# A nanobody against acetolactate synthase

How does a binder grip a surface that mixes exposed backbone, small hydrophobic side chains, glutamines and arginines? Covering the hydrophobic parts releases water, but each polar group buried alongside them needs a new partner. That is the problem posed by this largely β-stranded site on acetolactate synthase from a Planctomycetota bacterium.

Target sequence, possibly one domain of the enzyme: MTMMHTITVVLDAQAATIQRLLGVVRRRGFELMRLDVSRTCSDGLFQARLRVRGSRRAETLIRQIANIVEVQQVALIQAASIRAA

Starting nanobody: QVQLVESVGGLVQPGDSLRLSCAASGPTSSISVMAWFRQVPGKEREFVSHIFSDVAADYADSVEGRFTISRDSAKRTVYLQMNTLAPEDTAAYYCAAYRNGKGVYMGPRYADSWGQGTLVTVSS

Co-folded model of the target and the binder:
């Protein structure tokens, strides 16, 4: 099943860090649909917002992004299919 | 255990604004993400907004530009400012807290704590 995911990442503001982030997305088999990058109010940090499409488990993607040393935090929200228990 | 206490919601008219708050107490130092969800009876709970690292916020497409999430670190409180409210925003709003390292999967099943929910009704 192919799904759309929204990912928010806070990372060090260096050009190679964005390339490394996108490399992980590609290697994990996700298609990048949208990328927005902006400076945060904190010096030296970017906020990146990604929309990605894929059929693989998003949990493995989030773990790989979290393993990037320049990434401070990452949050992944699976699109729209949230059920109350 | 972290406890989350939401403010009282309300009944408002279309176009009105409303501000919700969610106060966290207990062992709050390990909370990495605070989020808002909403639920219409008979439907799935849906993501509204989250904030982490004090500097990063994101929003569901349906509320972006109208809602703003913020945090008061001194009070350990997160806020949801809801502007230009419409009948489709009518729902029970829930605050959620997520612990765990720097990678957070934001499904409702993974939340460590939930508020009890607060009803926001926008009349038609």
């Amino acid at each position: 099943m192919t799904m759309m995911h929204t990912i928010t990442v806070v990372l060090d503001a260096q050009a190679a860090t964005i390339q490394r982030l996108l490399g992980v997305v590609r290697r994990r088999g996700f298609e990048l649909m949208r990328l927005d990058v902006s400076r945060t109010c904190s010096d030296g940090l970017f906020q990146a917002r990604l929309r990605v499409r894929g059929s693989r488990r998003a949990e493995t993607l989030i773990r790989q992004i979290a393993n990037i040393v320049e990434v401070q935090q990452v949050a992944l929200i699976q699109a729209a299919s949230i059920r109350a228990a | 255990q972290v406890q989350l206490v939401e403010s009282v919601g309300g009944l408002v008219q279309p176009g009105d604004s409303l501000r919700l708050s969610c106060a966290a107490s207990g062992p709050t130092s390990s909370i990495s993400v605070m989020a808002w969800f909403r639920q219409v009876p008979g439907k799935e709970r849906e993501f509204v907004s989250h904030i982490f690292s004090d500097v990063a916020a994101d929003y569901a497409d349906s509320v972006e530009g109208r809602f703003t999430i913020s945090r008061d670190s001194a009070k350990r409180t997160v806020y949801l400012q809801m502007n230009t409210l419409a009948p489709e925003d009518t729902a029970a709003y829930y605050c959620a807290a997520y612990r765990n390292g720097k990678g957070v999967y934001m499904g409702p099943r993974y939340a460590d704590s939930w508020g009890q929910g607060t009803l926001v009704t926008v009349s038609s």

All structures and outcomes here come from a predictive model and may not hold for real binding. Numbering is sequential along each chain, with no antibody scheme.

At the start, the binder's CDR3 loop pairs with the backbone of target Val74 and Leu76, while CDR2 lies across the face bearing target Thr8, Val10 and Gln47. Every mutation is in the binder, and each design is compared with the parent, the best design so far.

## Design 1

What happens with threonine in place of Tyr105, in CDR3?

Result: Predicted binding is essentially unchanged, and the parent stays. Tyrosine rests against target Glu59, Leu76 and Gln78, hydrogen-bonding to the last. Threonine reaches the same residues without that bond, so the large ring seems dispensable.

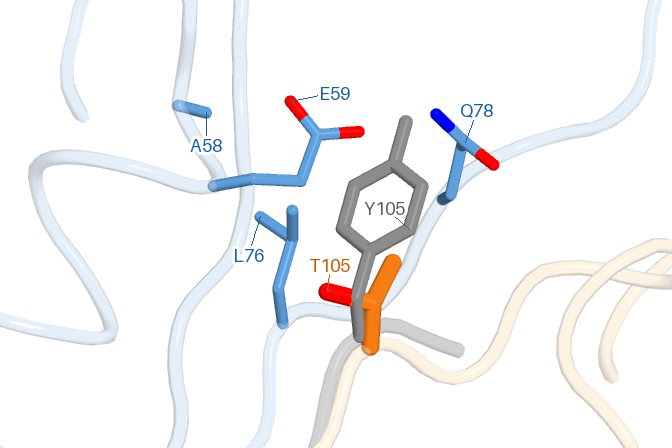
Threonine in place of Tyr105 near target Glu59, Leu76 and Gln78, with the old side chain gray, the new one orange and target residues blue. These views use one predicted model apiece and draw its polar contacts as dashes; only those that persist from model to model count as bonds in the text.

## Design 2

What about valine in place of Asp58, in CDR2, with glutamate in place of Lys102, in CDR3?

Result: The pair is predicted to diminish binding and is dropped. No reliable pose emerges. In the parent, Asp58 hydrogen-bonds to target Thr8 and forms a salt bridge with Arg49, while Lys102 donates hydrogen bonds to the backbone of target Ala66, Ile68 and Val71. Carbonyl oxygens there should welcome an ammonium group and repel a carboxylate, though either mutation could be responsible.

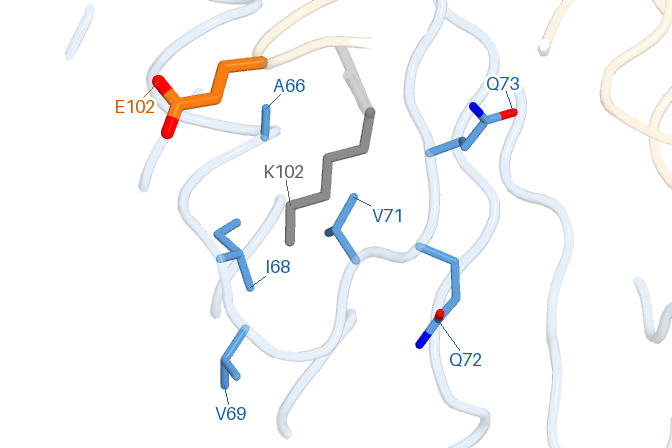
Glutamate in place of Lys102, laid onto the parent's pose, near target Ala66, Ile68 and Val71.

## Design 3

Now take tyrosine in place of Phe52 in CDR2, with arginine in place of Lys102 and proline in place of Val104 in CDR3. What would you expect?

Result: Predicted binding is greatly reduced, the pose is uncertain, and the parent stands. Val104 pairs its backbone with target Val74 and Leu76, and proline lacks the amide hydrogen for such pairing. Arginine keeps lysine's charge but changes its shape, and tyrosine adds a hydroxyl near target Thr8 and Val10. Their effects cannot be separated.

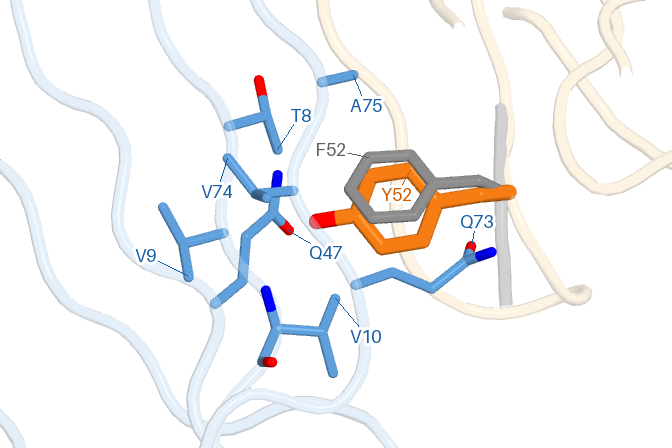
Tyrosine in place of Phe52, laid onto the parent's pose, near target Thr8, Val10, Gln73 and Ala75.

## Design 4

How does the binder fare with serine in place of Asp58 and phenylalanine in place of Tyr105?

Result: Predicted binding stays about level, so neither is kept. Serine gives up the bonds to target Thr8 and Arg49. Phenylalanine trades target Gln78 for hydrophobic contact with Ile62. Unless the changes cancel, neither the salt bridge nor the tyrosine hydroxyl is essential.

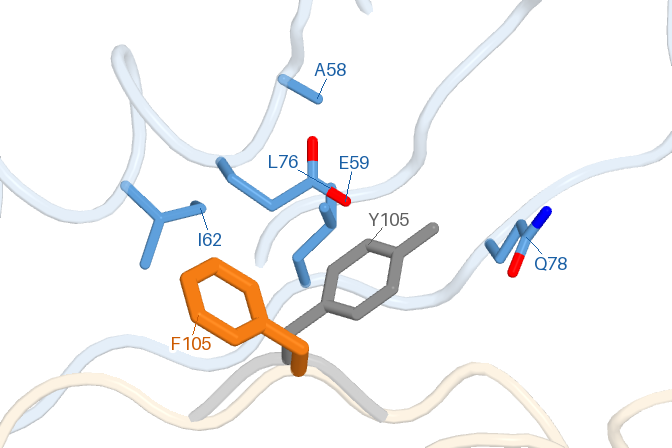
Phenylalanine in place of Tyr105, near target Glu59, Ile62, Leu76 and Gln78.

## Design 5

What does serine in place of Val55, in CDR2, do?

Result: It leaves predicted binding much as it was and is not retained. Valine touches target Val10, Thr40 and Cys41, whereas the smaller, polar serine finds no lasting partner. Valine's contacts apparently contribute little.

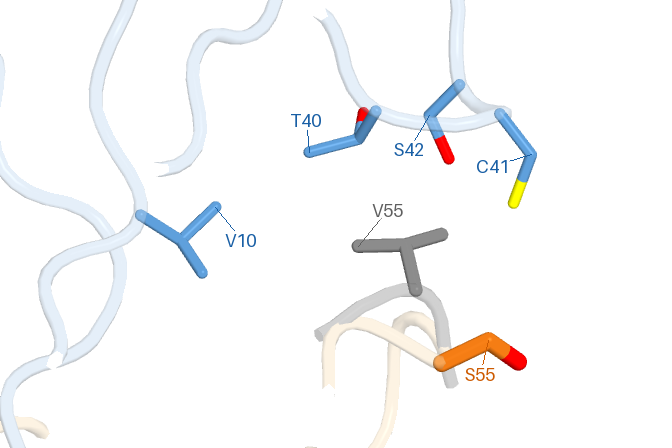
Serine in place of Val55, near target Val10, Thr40 and Cys41.

## Design 6

Consider threonine in place of Ala57, in CDR2, and valine in place of Met106, in CDR3. Which way does this go?

Result: Predicted binding is improved, and this becomes the parent. Methionine lay against target Ala75, Leu76 and Ile77. Valine gives up that packing but extends the backbone pairing from Leu76 to Gln78. Threonine only grazes the target, without alanine's backbone bond to Gln47. Both newcomers are β-branched and favor extended backbones, which may help, but neither is tested alone.

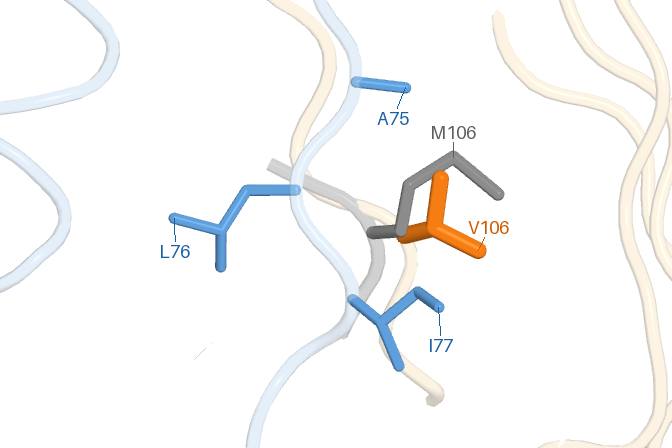
Valine in place of Met106, near target Ala75, Leu76 and Ile77.

## Design 7

What follows from alanine in place of Val33, in CDR1, serine in place of Thr57 and glutamine in place of Lys102?

Result: A steep fall in predicted binding, with no dependable pose, leaves the parent in place. Val33 and Thr57 make only glancing contact in the parent, so suspicion falls on losing Lys102. Neutral glutamine is shorter and probably cannot reproduce its bonds to the target backbone.

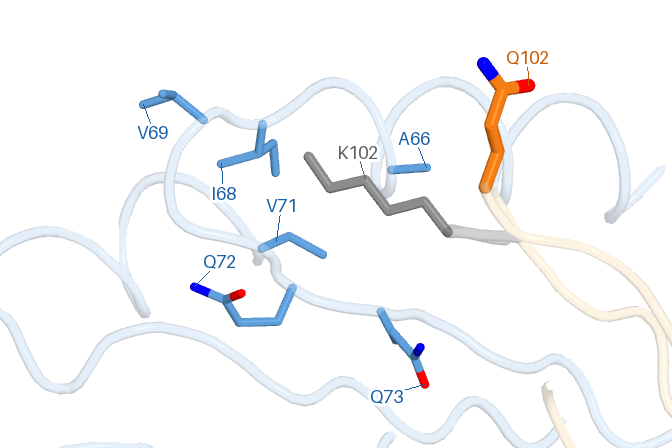
Glutamine in place of Lys102, near target Ala66, Ile68, Val71 and Gln72.

## Design 8

What does tyrosine in place of Phe52 do by itself?

Result: This mutation is predicted to boost binding and is carried forward. Phenylalanine contacts target Thr8, Val10, Gln73 and Ala75. Tyrosine keeps Val10 and Gln73 and adds packing and a hydrogen bond with Gln72. A ring with a polar tip seems to suit this mixed patch. Design 3 therefore probably suffered from its other mutations, although its parent differed.

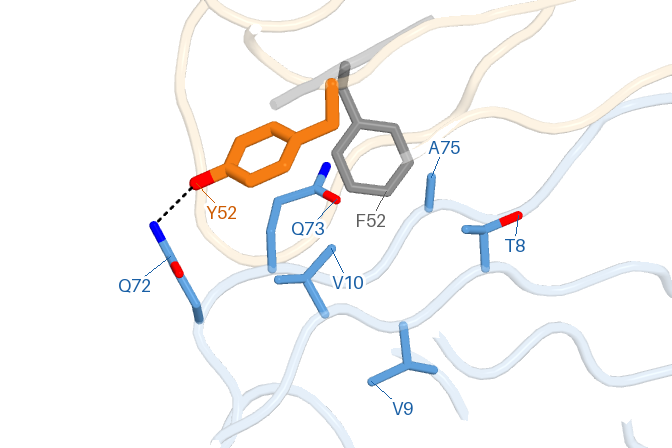
Tyrosine in place of Phe52, near target Val10, Gln72 and Gln73.

## Design 9

Suppose we put glutamate in place of His50, in CDR2, and histidine in place of Lys102?

Result: Predicted binding is sharply reduced, no pose can be trusted, and both are discarded. His50 sits against target Thr8 and Ile77, where a carboxylate might be costly to bury. Histidine at 102 lacks lysine's reach and is mostly uncharged. Either could explain the loss.

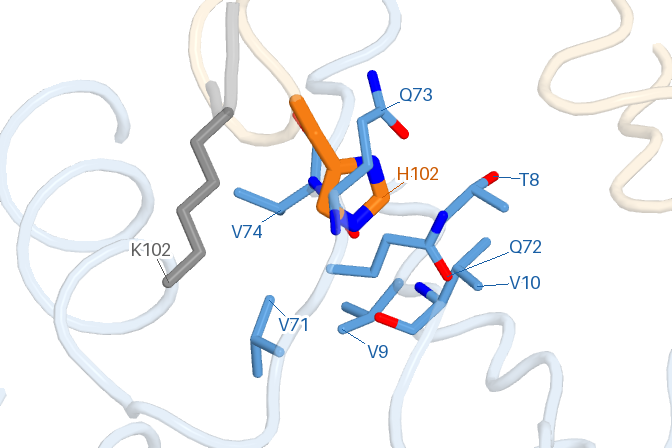
Histidine in place of Lys102, laid onto the parent's pose, near target Val71, Gln72 and Gln73.

## Design 10

And isoleucine in place of Val55?

Result: Predicted binding is improved, giving a new parent. Valine now rests on target Thr40 alone, while isoleucine brushes Val10, Thr40, Leu45 and Gln72. A longer hydrophobic group may cover more surface, but such light contacts do not clearly explain the gain.

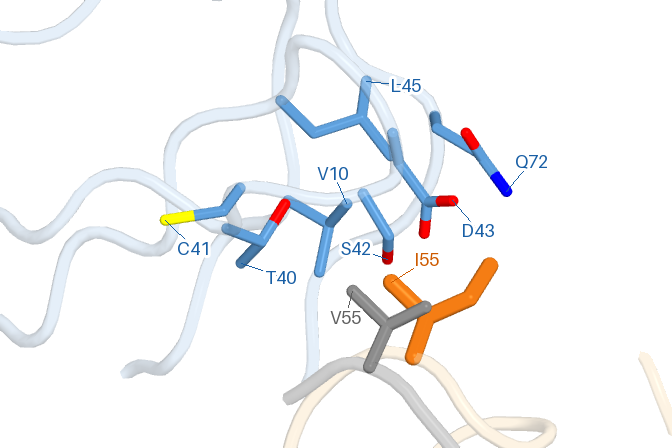
Isoleucine in place of Val55, near target Val10, Thr40, Leu45 and Gln72.

## Design 11

What of asparagine in place of Tyr52, serine in place of Thr57 and, in CDR3, asparagine in place of Gly107?

Result: Together they are predicted to diminish binding greatly, and none is kept. Asn52 hydrogen-bonds to target Thr8 but abandons Val10 and Gln72. Ser57 lacks the backbone bond to target Gln47 that Thr57 makes in this parent. Asn107, like glycine, scarcely reaches target Gln78. The CDR2 losses are the likelier cause.

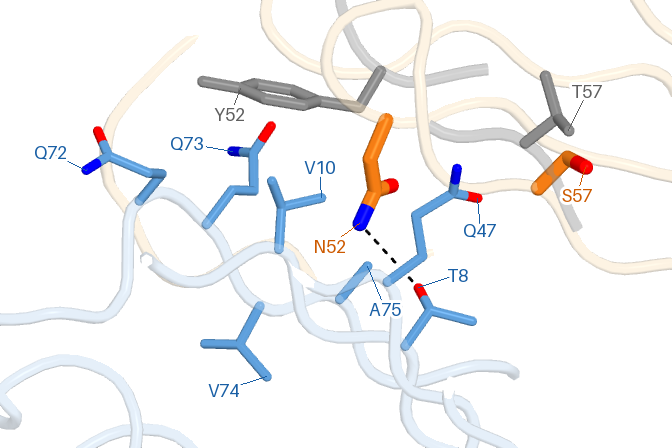
Asparagine in place of Tyr52 and serine in place of Thr57, near target Thr8, Val10, Gln47 and Gln72.

## Design 12

What is the effect of glycine in place of Ala56, in CDR2?

Result: Predicted binding is greatly reduced, so alanine stays. Its methyl group nestles against target Gln47, which glycine hardly touches. Binder Tyr52 also loses its bond to target Gln72, and new bonds to target Arg49 do not compensate. Glycine's flexibility may unsettle the loop.

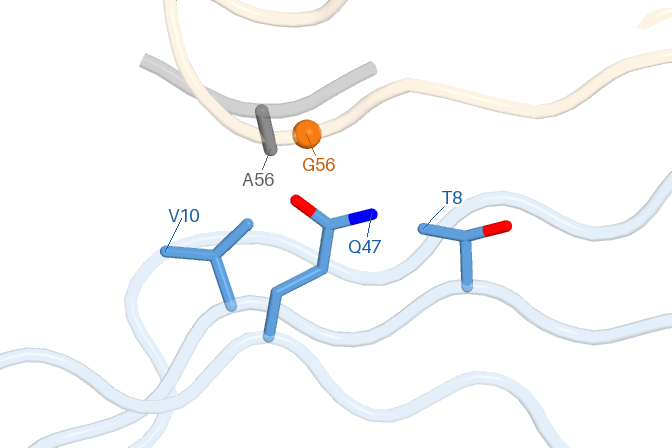
Glycine in place of Ala56, near target Thr8, Val10 and Gln47.

## Design 13

Next come threonine in place of Val33, asparagine in place of Asp58 and asparagine in place of Gly107. What happens?

Result: Predicted binding is greatly improved, and all three enter the parent. Thr33 hydrogen-bonds to target Gln73, which valine only skimmed. Asn58 replaces the salt bridge to target Arg49 with a hydrogen bond and leans on Thr8 instead of bonding to it. Asn107 settles against target Gln78. Backbone hydrogen bonds also appear from binder Arg45 and Phe47 to target Gln78, and from binder Tyr59 to target Arg49. Neutral polar groups seem well matched here, but no single mutation can claim the credit.

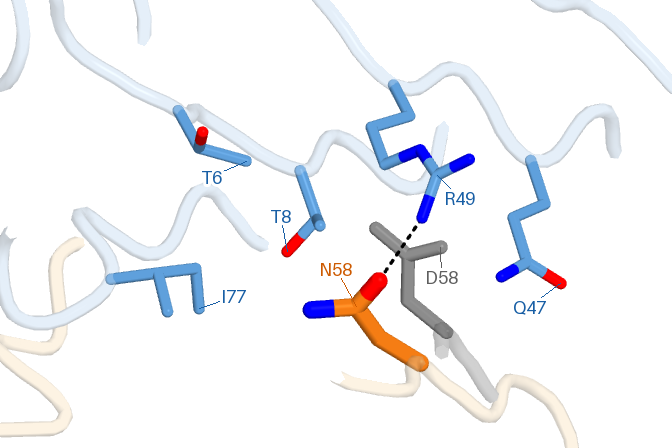
Asparagine in place of Asp58, near target Thr8, Gln47 and Arg49.

## Design 14

What about isoleucine in place of Ala56, glutamine in place of Asn58 and tryptophan in place of Val104?

Result: Predicted binding drops steeply, with no convincing pose, and the parent is retained. Each side chain grows at an existing contact: 56 by target Gln47, 58 by Thr8 and Arg49, and 104 along the paired strand. Crowding is plausible, though we cannot say where.

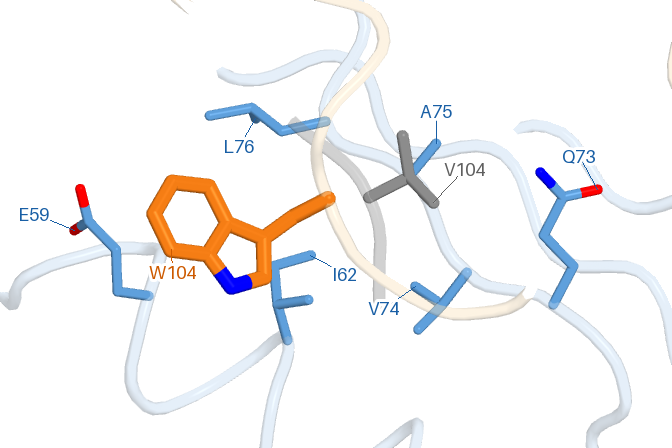
Tryptophan in place of Val104, near target Ile62, Gln73, Val74 and Leu76.

## Design 15

How does tyrosine in place of His50 fare?

Result: It is predicted to diminish binding, so histidine remains. Tyrosine keeps the contact with target Thr8, adds Ala75 and Ile77, and hydrogen-bonds to Gln73. However, binder Phe47 and Pro108 lose their hold on target Gln78. The larger ring may shift the binder, gaining locally at a cost elsewhere.

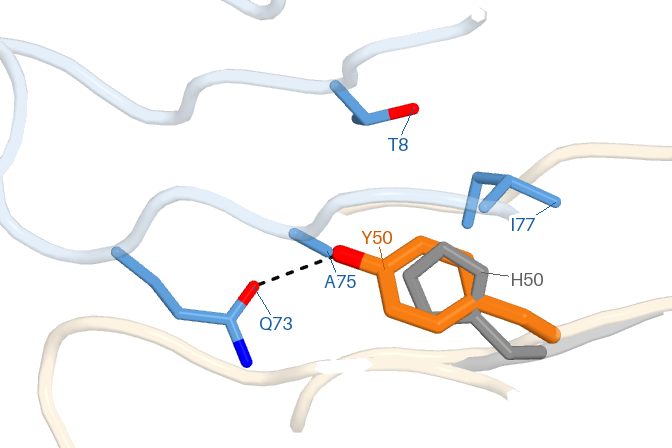
Tyrosine in place of His50, near target Thr8, Gln73, Ala75 and Ile77.

## Design 16

What comes of serine in place of Gly103, in CDR3?

Result: Predicted binding is effectively unchanged, and glycine stays. Both residues make only faint contact with target Ile62, Ala66 and Val74. There seems to be room for a small side chain, but little reward.

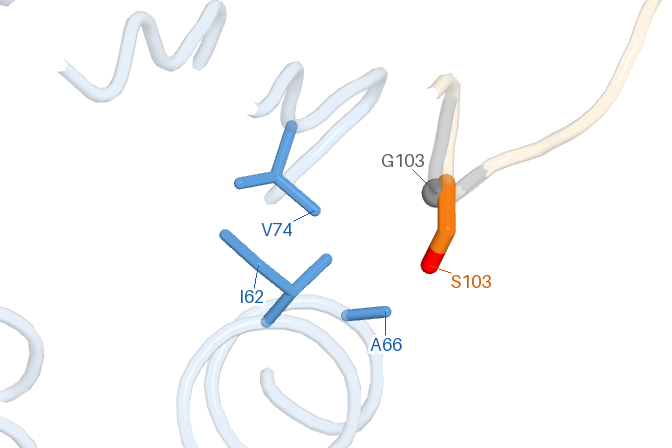
Serine in place of Gly103, near target Ile62, Ala66 and Val74.

## Design 17

What happens with leucine in place of Ile55, glycine in place of Val104 and, also in CDR3, valine in place of Pro108?

Result: Predicted binding is greatly reduced, the model finds no secure pose, and the parent stays. In the parent, Ile55 lies against target Thr40, Ser42 and Leu45, Val104 against Gln73, and Pro108 against Gln78. Removing valine and proline could loosen CDR3 where it pairs with the target, though leucine's different branching may also matter.

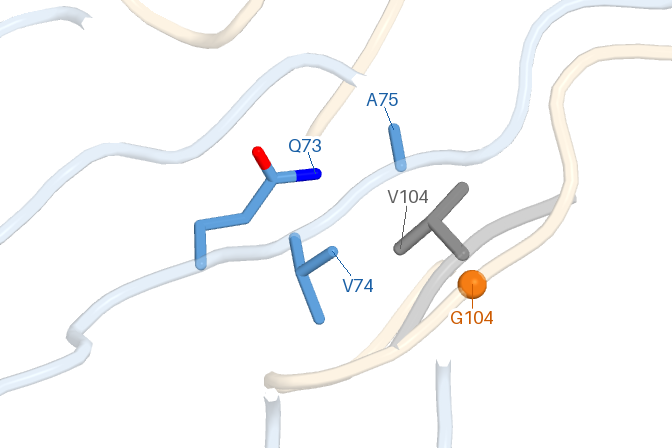
Glycine in place of Val104, near target Gln73, Val74 and Ala75.

## What does this target want from a binder?

Design 13 is the best overall, with a confidently modelled interface and predicted binding far better than the start. Its mutations are Thr33, Tyr52, Ile55, Thr57, Asn58, Val106 and Asn107.

Final sequence: QVQLVESVGGLVQPGDSLRLSCAASGPTSSISTMAWFRQVPGKEREFVSHIYSDIATNYADSVEGRFTISRDSAKRTVYLQMNTLAPEDTAAYYCAAYRNGKGVYVNPRYADSWGQGTLVTVSS

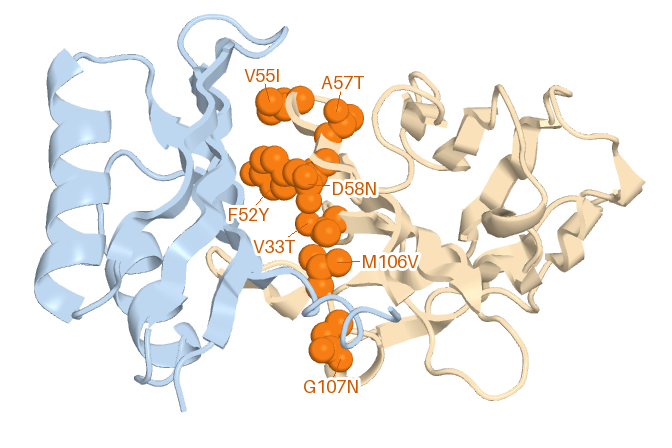
The final complex, with the target pale blue, the binder pale orange and the side chains that differ from the start as orange spheres.

The predictions favor a CDR3 that pairs with the backbone of target Val74, Leu76 and Gln78, using valines at binder positions 104 and 106, with Lys102 reaching the backbone of target Ala66, Ile68 and Val71. Every design replacing Lys102 or Val104 loses its pose, though always alongside other mutations. Binder positions 103 and 105 look more tolerant.

In CDR2, they favor a ring with a hydroxyl at 52, reaching target Val10 and Gln72, isoleucine at 55, and alanine at 56 against target Gln47. Neutral polar residues at binder positions 33, 58 and 107 are favored as a set, facing target Gln73, Arg49 and Gln78 respectively. The framework adds salt bridges from binder Asp61 and Glu64 to target Arg51 and Arg49.

The predictions argue against glycine at 56, tyrosine at 50 and, less certainly, a small side chain at 52 or anything that disturbs the CDR3 pairing.